# Shaping a nanobody against mouse SLAM family member 6

The target, from the Ig-like V-type domain of mouse SLAM family member 6: SSDPQLMNGVLGESAVLPLKLPAGKIANIIIWNYEWEASQVTALVINLSNPESPQIMNTDVKKRLNITQSYSLQISNLTMADTGSYTAQITTKDS

The starting nanobody, 113 residues long: DVQLVESGGGLVQPGGSLRLSCAASESIYKNKVIAWYRQGPGEQRELVAVIASDGEELYADSVKGRFTISRDNAKNMVYLLMSNLRPEDTAVYYCNRASNSPWGQGTQVTVSS

Computed backbone of the complex, before any changes:
């Protein structure tokens, strides 16, 4: 886990929320979550069991979400409705 | 938020099998990702398996090949079939939307000879 970081966006632009992978670990499953006013929903699930063919499950809750090549979370066309806490849950592999 | 209730845990010997159930109070599995988590003694809660609305499955490496997640939309149920159980699988198991809606009480699985 890591401490939360405050990030500010500009309405109508994109924001990239970086993925923080613990040193020496290989990511297996990444779940990006979104929380606002005590409601938490899954934004994206990324399966890296086969890193040459990643599987990405995007949920209906936040449709303007994508991932970067480094699996950071990208939010396009920001609105005030995107305010909230974004966290990544990472399951790792043995090296 | 939909209420999810876990059941099916128990005491089992190493190598045994159990099927855990995750019951929903209403139809919640359309377009939702459901996951199983577990928390062992003195450990943090960890992700075990995920099932997407289209049936795609994801597993933690520690359970891959031994556990199977599935769902039955007609019954509003998600299942975790656990096979070839080991003592390190001992934990309280929780199901949730893969975003931590309110946690249920969980269901205890104890693997001991």
């Amino acid at each position: 886990s890591s401490d939360p970081q405050l990030m500010n966006g500009v309405l109508g632009e994109s924001a990239v929320l970086p993925l923080k992978l613990p040193a020496g670990k290989i990511a297996n499953i990444i779940i990006w979550n979104y929380e606002w006013e005590a409601s938490q929903v899954t934004a994206l699930v990324i399966n890296l069991s086969n890193p040459e063919s990643p599987q990405i499950m995007n949920t209906d809750v936040k449709k303007r979400l994508n991932i970067t090549q480094s699996y950071s979370l990208q939010i396009s066309n920001l609105t005030m409705a995107d305010t909230g806490s974004y966290t990544a849950q990472i399951t790792t592999k043995d090296s | 938020d939909v209420q999810l209730v876990e059941s099916g845990g128990g005491l089992v010997q190493p190598g045994g099998s159990l099927r855990l159930s995750c019951a929903a109070s209403e139809s919640i599995y359309k377009n939702k990702v459901i996951a199983w988590y577990r928390q062992g003694p003195g450990e943090q809660r960890e992700l075990v398996a995920v099932i997407a609305s289209d049936g795609e499955e994801l597993y933690a490496d520690s359970v891959k090949g031994r556990f199977t997640i599935s769902r039955d939309n007609a019954k509003n149920m998600v299942y975790l079939l656990m096979s070839n159980l080991r003592p390190e699988d001992t934990a309280v198991y929780y199901c949730n939307r893969a975003s931590n809606s309110p946690w249920g009480q969980g269901t205890q699985v104890t693997v001991s000879s």

The site lay mostly on the target's β-strands. The nanobody's CDR2 rested on target Val45, Asn47 and Met57, and its CDR3 on Gln40 and Thr42. Binder Val33, in CDR1, met target Thr59, while framework Leu47 met target Ile29 and Ile31.

All structures and binding outcomes here were predicted by computer, not measured in a laboratory. Numbering runs sequentially along each chain, without an antibody scheme. Every mutation was made in the binder, on the best design so far, called the reference.

## Trial 1: Ser99→Asn

We began in CDR3, where Ser99 lay against target Gln40, with Ser99→Asn. The variant scored level with the reference and was not kept. Asparagine only grazed target Asn33, Gln40 and Thr42, apparently finding no firm partner for its amide.

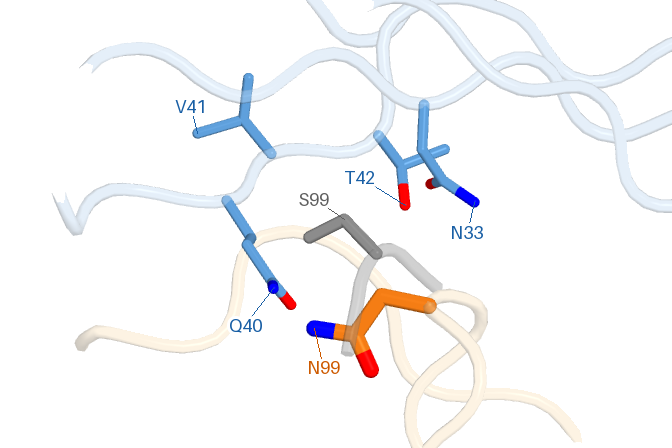
Ser99→Asn near target Asn33, Gln40 and Thr42, with the old side chain gray, the new one orange and target residues blue. Throughout, dashed lines are the polar contacts of just the one model drawn; the text goes by what most predictions agree on, which may be fewer bonds.

## Trial 2: Ser99→Gly, Asn100→Asp

Ser99→Gly removed the side chain touching target Gln40, and Asn100→Asp charged a position that only brushed it. The pair scored below the reference and was dropped. No reliable pose emerged, so contacts could not show which mutation mattered.

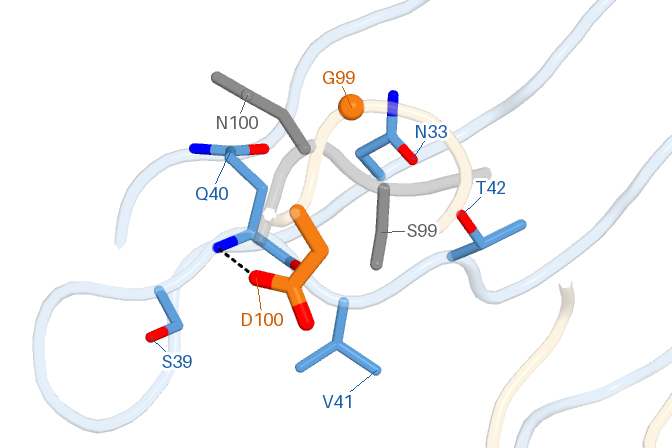
Ser99→Gly and Asn100→Asp beside target Asn33, Gln40 and Thr42.

## Trial 3: Val50→Asp, Tyr59→Phe

In CDR2, Val50→Asp replaced a residue resting on target Val45, while Tyr59→Phe altered one with no steady contact. This design also fell below the reference, with an uncertain pose. A carboxylate against valine may have been costly, though it was never tested alone.

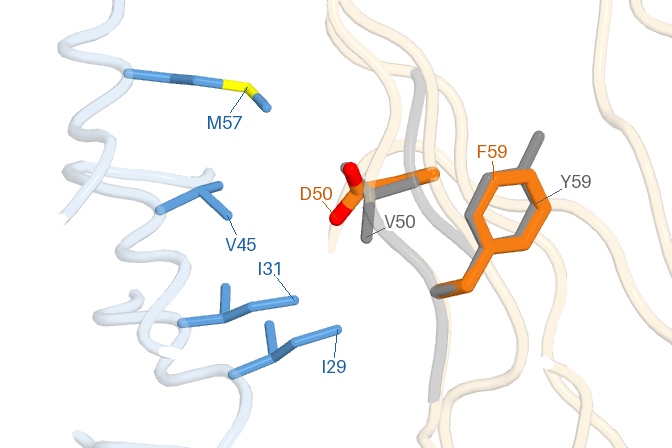
Val50→Asp and Tyr59→Phe, laid onto the earlier pose near target Ile29, Ile31, Val45 and Met57.

## Trial 4: Tyr29→Phe, Ala52→Leu, Ala98→Leu, Ser101→Asn

Tyr29→Phe, Ala52→Leu, Ala98→Leu and Ser101→Asn spanned all three CDRs. Tyr29 had no steady partner, Ala52 grazed target Met57, and Ser101 grazed target Gln40. Ala98 touched target Thr42 and made a backbone hydrogen bond to it. The combination scored below the reference and was discarded. Without a dependable pose, the cause stayed open.

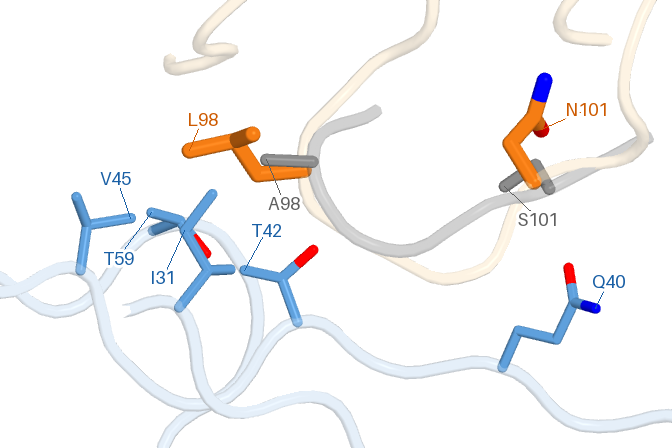
Ala98→Leu and Ser101→Asn near target Ile31, Gln40 and Thr42.

## Trial 5: Val33→Ala, Leu58→Trp, Arg97→Thr, Ser99→Asn

Next came Val33→Ala, Leu58→Trp, Arg97→Thr and Ser99→Asn. Val33 had touched target Thr59, Leu58 had covered target Val45, Asn47 and Met57, and Ser99 had met target Gln40. Arg97 had no steady contact. The score dropped below the reference, which stood, and the model could not place the variant confidently. Bulky tryptophan may have crowded the interface, but that was only one possibility.

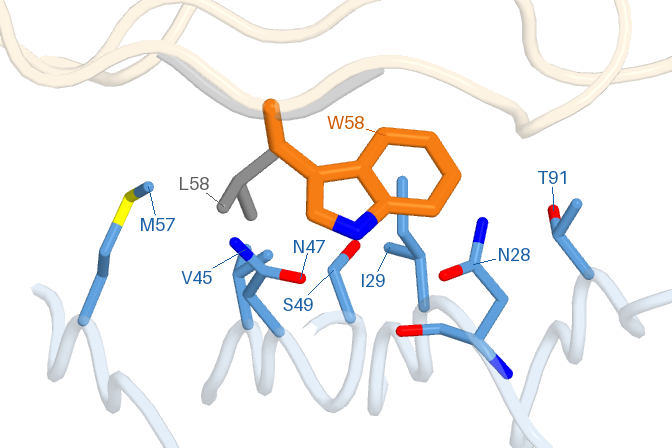
Leu58→Trp, laid onto the earlier pose near target Ile29, Val45, Asn47 and Met57.

## Trial 6: Ala98→Thr, Ser101→Arg

In CDR3, Ala98→Thr enlarged the residue on target Thr42, and Ser101→Arg lengthened one skimming target Gln40. Together they scored above the reference and replaced it.

Thr98 packed against target Ile31, hydrogen-bonded to Thr42, and made backbone hydrogen bonds to Asn33 and Gln89. Arg101 still only skimmed target Gln40. Threonine offers both a methyl and a hydroxyl, which plausibly suited this mixed surface, although its contribution was not isolated.

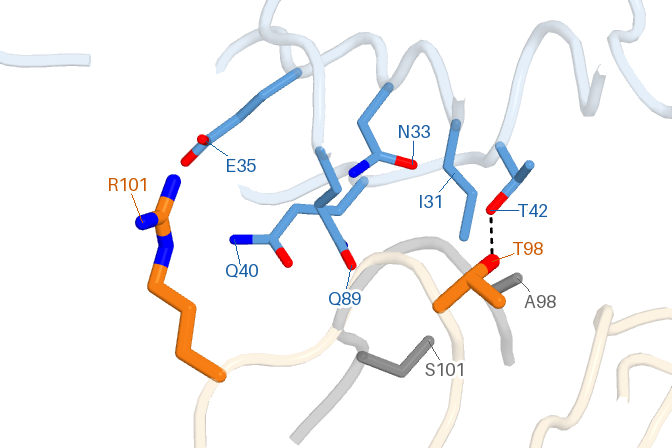
Ala98→Thr and Ser101→Arg with target Ile31, Asn33, Gln40, Thr42 and Gln89.

## Trial 7: Thr98→Ser, Ser99→Thr

Thr98→Ser took a methyl from the residue lying on target Ile31, and Ser99→Thr added one against target Gln40 and Val41. The swap scored far below the reference and was abandoned. No trustworthy pose remained. Lost packing at 98 or crowding at 99 could have been responsible.

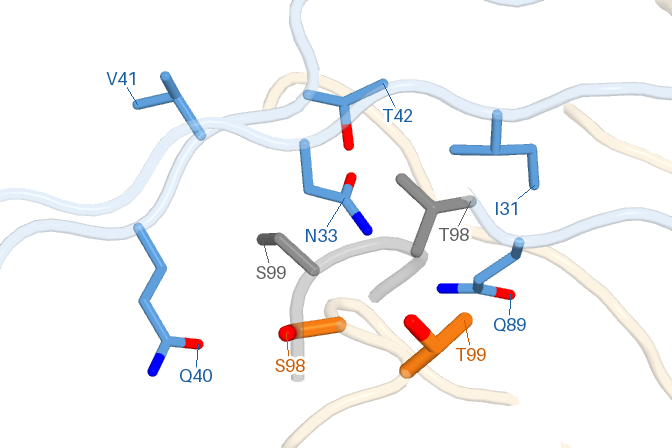
Thr98→Ser and Ser99→Thr, laid onto the earlier pose near target Ile31, Gln40, Val41 and Thr42.

## Trial 8: Thr98→Leu

Thr98→Leu removed the hydroxyl from the residue contacting target Ile31, Asn33, Thr42 and Gln89. It scored about even with the reference, so threonine stayed.

Leucine packed on target Ile31 and Thr42 and preserved both backbone hydrogen bonds. The hydrogen bond to Thr42 disappeared, as did binder Leu47's contact with target Ile31. The hydroxyl thus seemed dispensable when packing replaced it, and Leu98 alone was unlikely to explain trial 4.

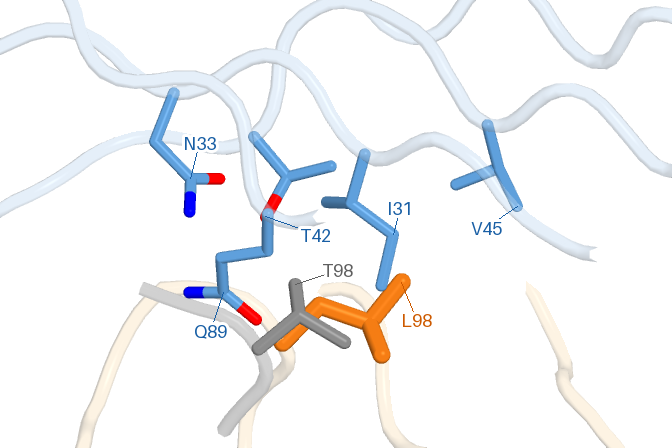
Thr98→Leu among target Ile31, Asn33, Thr42 and Gln89.

## Trial 9: Ala52→Phe, Asn100→Phe

Ala52→Phe put a ring where alanine rested on target Met57, and Asn100→Phe put another where asparagine grazed target Gln40. The result scored above the reference, and both were carried forward.

Phe52 spread across target Val45, Met57 and Thr59, while Phe100 lay against target Gln40. Broad rings can shield exposed surface from water, which probably helped, though their shares could not be separated.

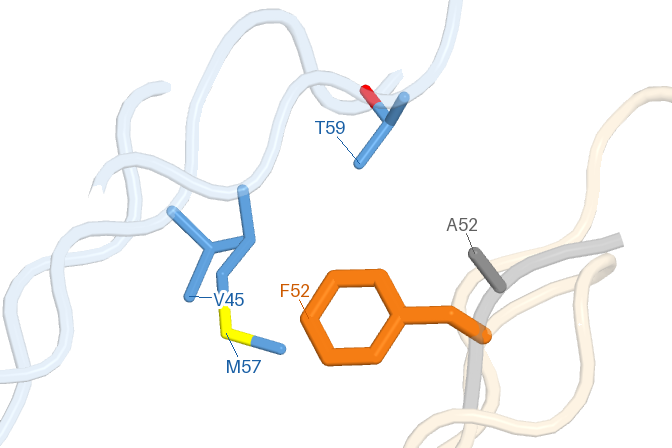
Ala52→Phe beside target Val45, Met57 and Thr59.

## Trial 10: Phe52→Tyr, Leu58→Met

Phe52→Tyr added a hydroxyl to the ring over target Val45, Met57 and Thr59. Leu58→Met replaced the branched side chain on target Ile29, Asn47 and Met57. These modest changes scored far below the reference and were rejected. The pose became uncertain, perhaps through a poorly accommodated hydroxyl or a more flexible side chain.

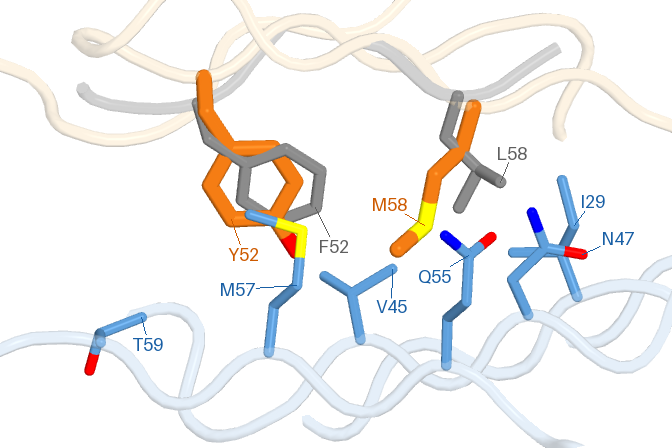
Phe52→Tyr and Leu58→Met near target Ile29, Val45, Asn47 and Met57.

## Trial 11: Tyr59→Leu

Tyr59→Leu changed a CDR2 residue that only brushed target Asn28 and Ile29. It scored above the reference and was adopted. Leucine merely grazed target Ile29, and binder Arg97 lost a hydrogen bond to the backbone of target Gln40, so the contacts did not explain the gain.

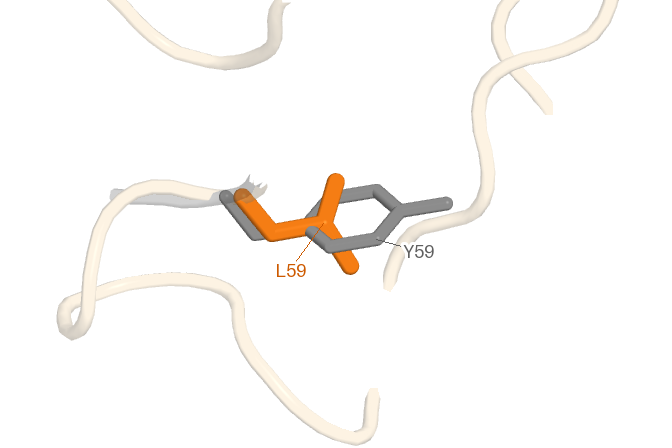
Tyr59→Leu, with no target residue close enough to draw.

## Trial 12: Asp54→Asn

Asp54→Asn neutralized a CDR2 residue hydrogen-bonded to target Asn58. The score was essentially unchanged, and so the reference remained. Asparagine made no steady contact, suggesting that the lost bond had contributed little.

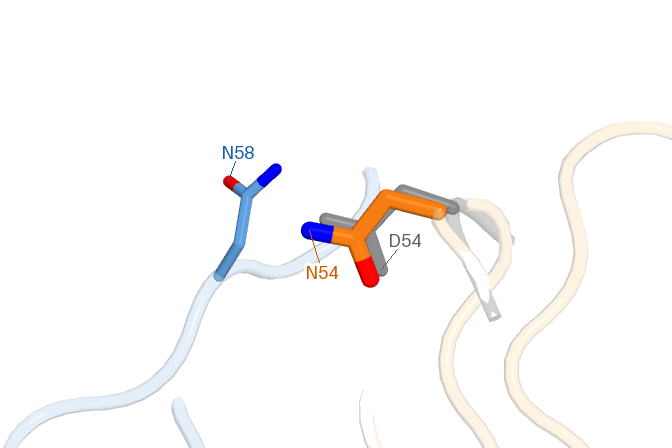
Asp54→Asn near target Asn58.

## Trial 13: Tyr29→Phe, Asp54→Asn

Asp54→Asn, at the residue bonded to target Asn58, returned with Tyr29→Phe, at a CDR1 position without steady contacts. This pairing scored above the reference and took its place.

Neither new residue held the target. In CDR3, however, Thr98 gained packing on target Thr42, Ser99 a hydrogen bond to target Gln89, and Phe100 packing on target Gln40. Since Asn54 alone had been neutral, Phe29 or the combination probably acted indirectly.

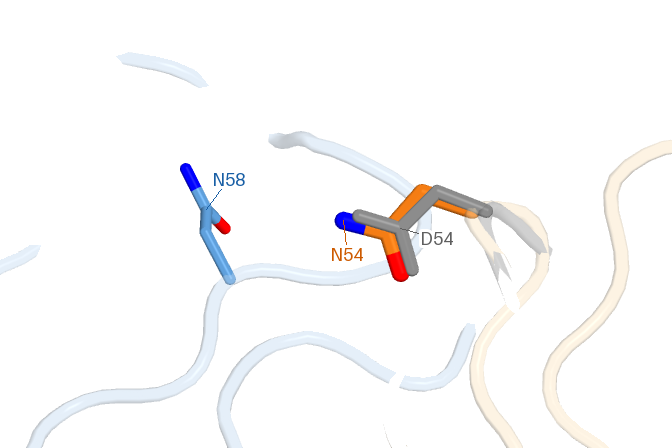
Asp54→Asn, one of the two mutations, near target Asn58.

## Trial 14: Glu56→Asp, Phe100→Ile

Glu56→Asp shortened a CDR2 side chain lying on target Met57. Phe100→Ile removed a ring covering target Asn33, Glu35, Gln40 and Val41. The design landed far below the reference and was set aside.

Asp56 hardly reached target Met57, and Ile100 retained only Gln40. Binder Tyr37 gained contact with target Gln89, but Thr98 lost its packing on target Thr42. Both replacements seemed too small to cover the same surface.

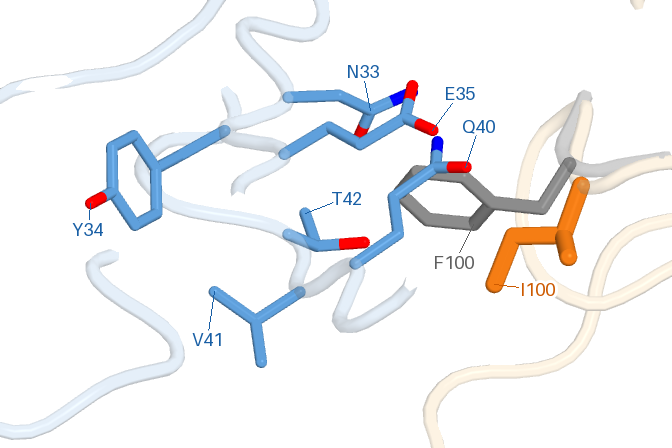
Phe100→Ile near target Asn33, Glu35, Gln40 and Val41.

## Trial 15: Val33→Ser, Leu58→Ile

Val33→Ser made a residue on target Thr42 and Thr59 polar. Leu58→Ile moved the branch of the side chain touching target Ile29, Asn47 and Met57. Their score was far below the reference, and neither was kept.

Ser33 had no steady contact, and Ile58 lost target Met57. Binder Asp61 and Ser99 picked up contacts, but Thr98 lost its packing on target Thr42 and a hydrogen bond to Asn33, and Ser99 lost its bond to target Gln89. Reduced nonpolar packing may have shifted the whole interface.

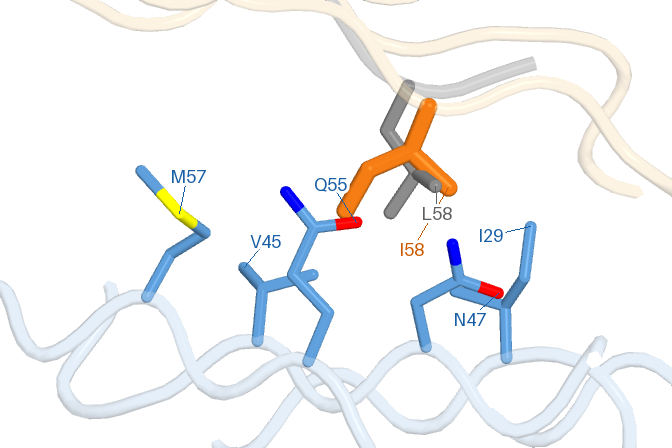
Leu58→Ile near target Ile29, Asn47 and Met57.

## Trial 16: Asn31→Gly, Lys32→Ser, Glu57→Pro, Ser99→Gly

Asn31→Gly and Lys32→Ser trimmed CDR1 residues grazing target Asp60. Glu57→Pro changed a CDR2 residue brushing target Met57, and Ser99→Gly removed a side chain hydrogen-bonded to target Gln89. The set scored above the reference and succeeded it.

Gly31 and Ser32 made no steady contacts, Pro57 still brushed target Met57, and Gly99 grazed target Asn33 and Gln89. In the framework, Tyr37 now packed on target Gln89, and Leu47 on target Thr91. Altered loops may have let the framework settle closer. Glycine at 99 was evidently acceptable here, unlike its pairing with Asp100 in trial 2.

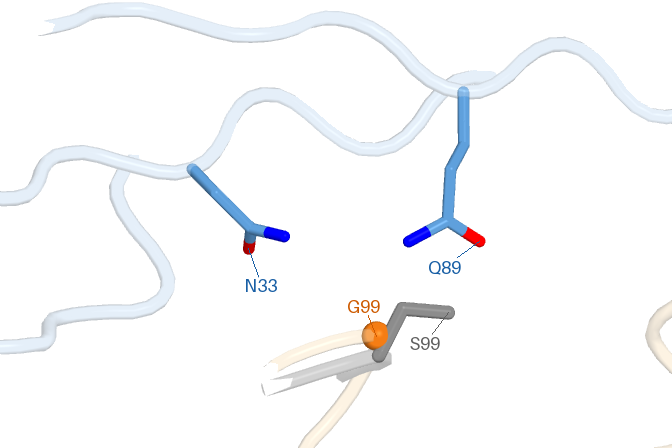
Ser99→Gly near target Asn33 and Gln89.

## Trial 17: Phe52→Leu, Phe100→Pro

Phe52→Leu removed the ring on target Val45 and Met57, and Phe100→Pro removed the one on target Asn33, Gln40 and Val41. Far below the reference in score, the variant went no further.

Leu52 touched target Met57 and Thr59 but missed Val45, while Pro100 only skimmed target Gln40 and Thr87. Binder Glu56 gained a hydrogen bond to target Gln55, but Arg97 lost its bonds to target Gln40, and Thr98 its packing on target Thr42. Lost aromatic coverage, perhaps with proline distorting CDR3, was the likely cause.

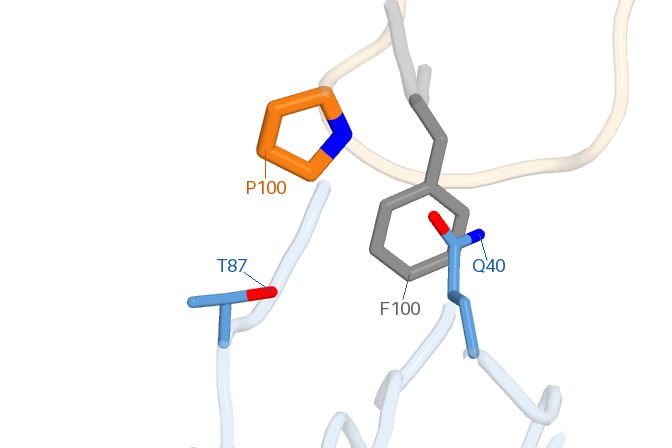
Phe100→Pro near target Gln40 and Thr87, with the old binder laid onto the new pose.

## Trial 18: Ser53→Pro

Ser53→Pro changed a CDR2 position with no steady target contact. It roughly matched the reference's score and was not adopted. Proline made no steady contact either, although binder Asp61 gained packing on target Lys93. The loop apparently tolerated the restraint without benefiting.

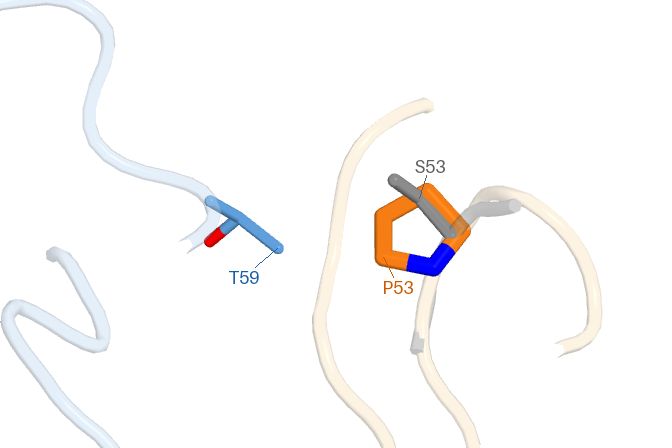
Ser53→Pro near target Thr59.

## Trial 19: Phe52→Tyr, Leu59→Tyr, Thr98→Ser, Gly99→Ala

Here Phe52→Tyr, Leu59→Tyr, Thr98→Ser and Gly99→Ala came together. Phe52 had covered target Val45 and Met57, and Leu59 had grazed target Ile29. Thr98 had engaged target Ile31, Asn33, Thr42 and Gln89, and Gly99 had brushed Asn33 and Gln89.

The variant scored far below the reference, with no credible pose, and was dropped. Tyr52 and Ser98 had each appeared in an earlier large decline, making both suspects, though neither was tested alone.

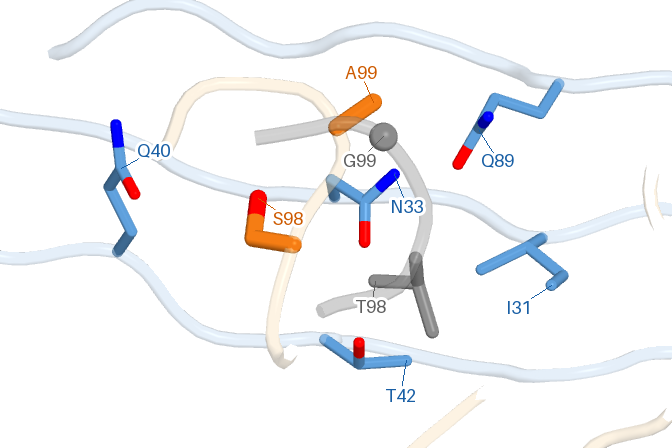
Thr98→Ser and Gly99→Ala near target Ile31, Asn33, Thr42 and Gln89.

## What this target wants

The best design came from trial 16 and scored far above the start, with a confidently predicted interface. It accumulated the mutations of trials 6, 9, 11, 13 and 16.

Its sequence: DVQLVESGGGLVQPGGSLRLSCAASESIFKGSVIAWYRQGPGEQRELVAVIFSNGEPLLADSVKGRFTISRDNAKNMVYLLMSNLRPEDTAVYYCNRTGFRPWGQGTQVTVSS

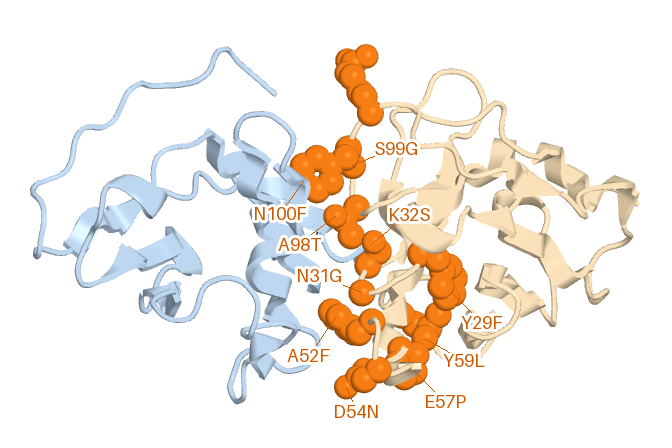
The final complex, with the target pale blue, the binder pale orange and side chains that differ from the start as orange spheres.

In CDR3, the predictions favored threonine or leucine at 98, packing on target Ile31 and Thr42 while the backbone bonded to Asn33 and Gln89. They favored a broad aromatic ring at 100, over target Asn33, Gln40 and Val41. Between these, glycine at 99 sufficed, and alongside them Arg97 hydrogen-bonded to target Gln40.

In CDR2, the favored arrangement was phenylalanine at 52 on target Val45 and Met57, a long side chain such as Glu56 reaching Met57, and leucine at 58 on target Ile29 and Asn47. CDR1 contributed the compact Val33 against target Thr42.

The unmutated framework completed the modelled interface. Leu47 covered target Ile29, Ile31 and Thr91, and Tyr37 bonded to target Gln89. Asp61 formed a salt bridge with target Lys93 and hydrogen bonds to Asn28 and Ser49, and Lys64 also bonded to target Ser49.

The predictions disfavored designs that lost the ring at 100, replaced Phe52, Leu58 or Val33, or carried Asp50, Asp56 or Ser98, although all of that evidence came from combined mutations. Overall, they favored well-fitted nonpolar packing around a hydrogen-bonded CDR3, with further gains available from residues that scarcely touched the target.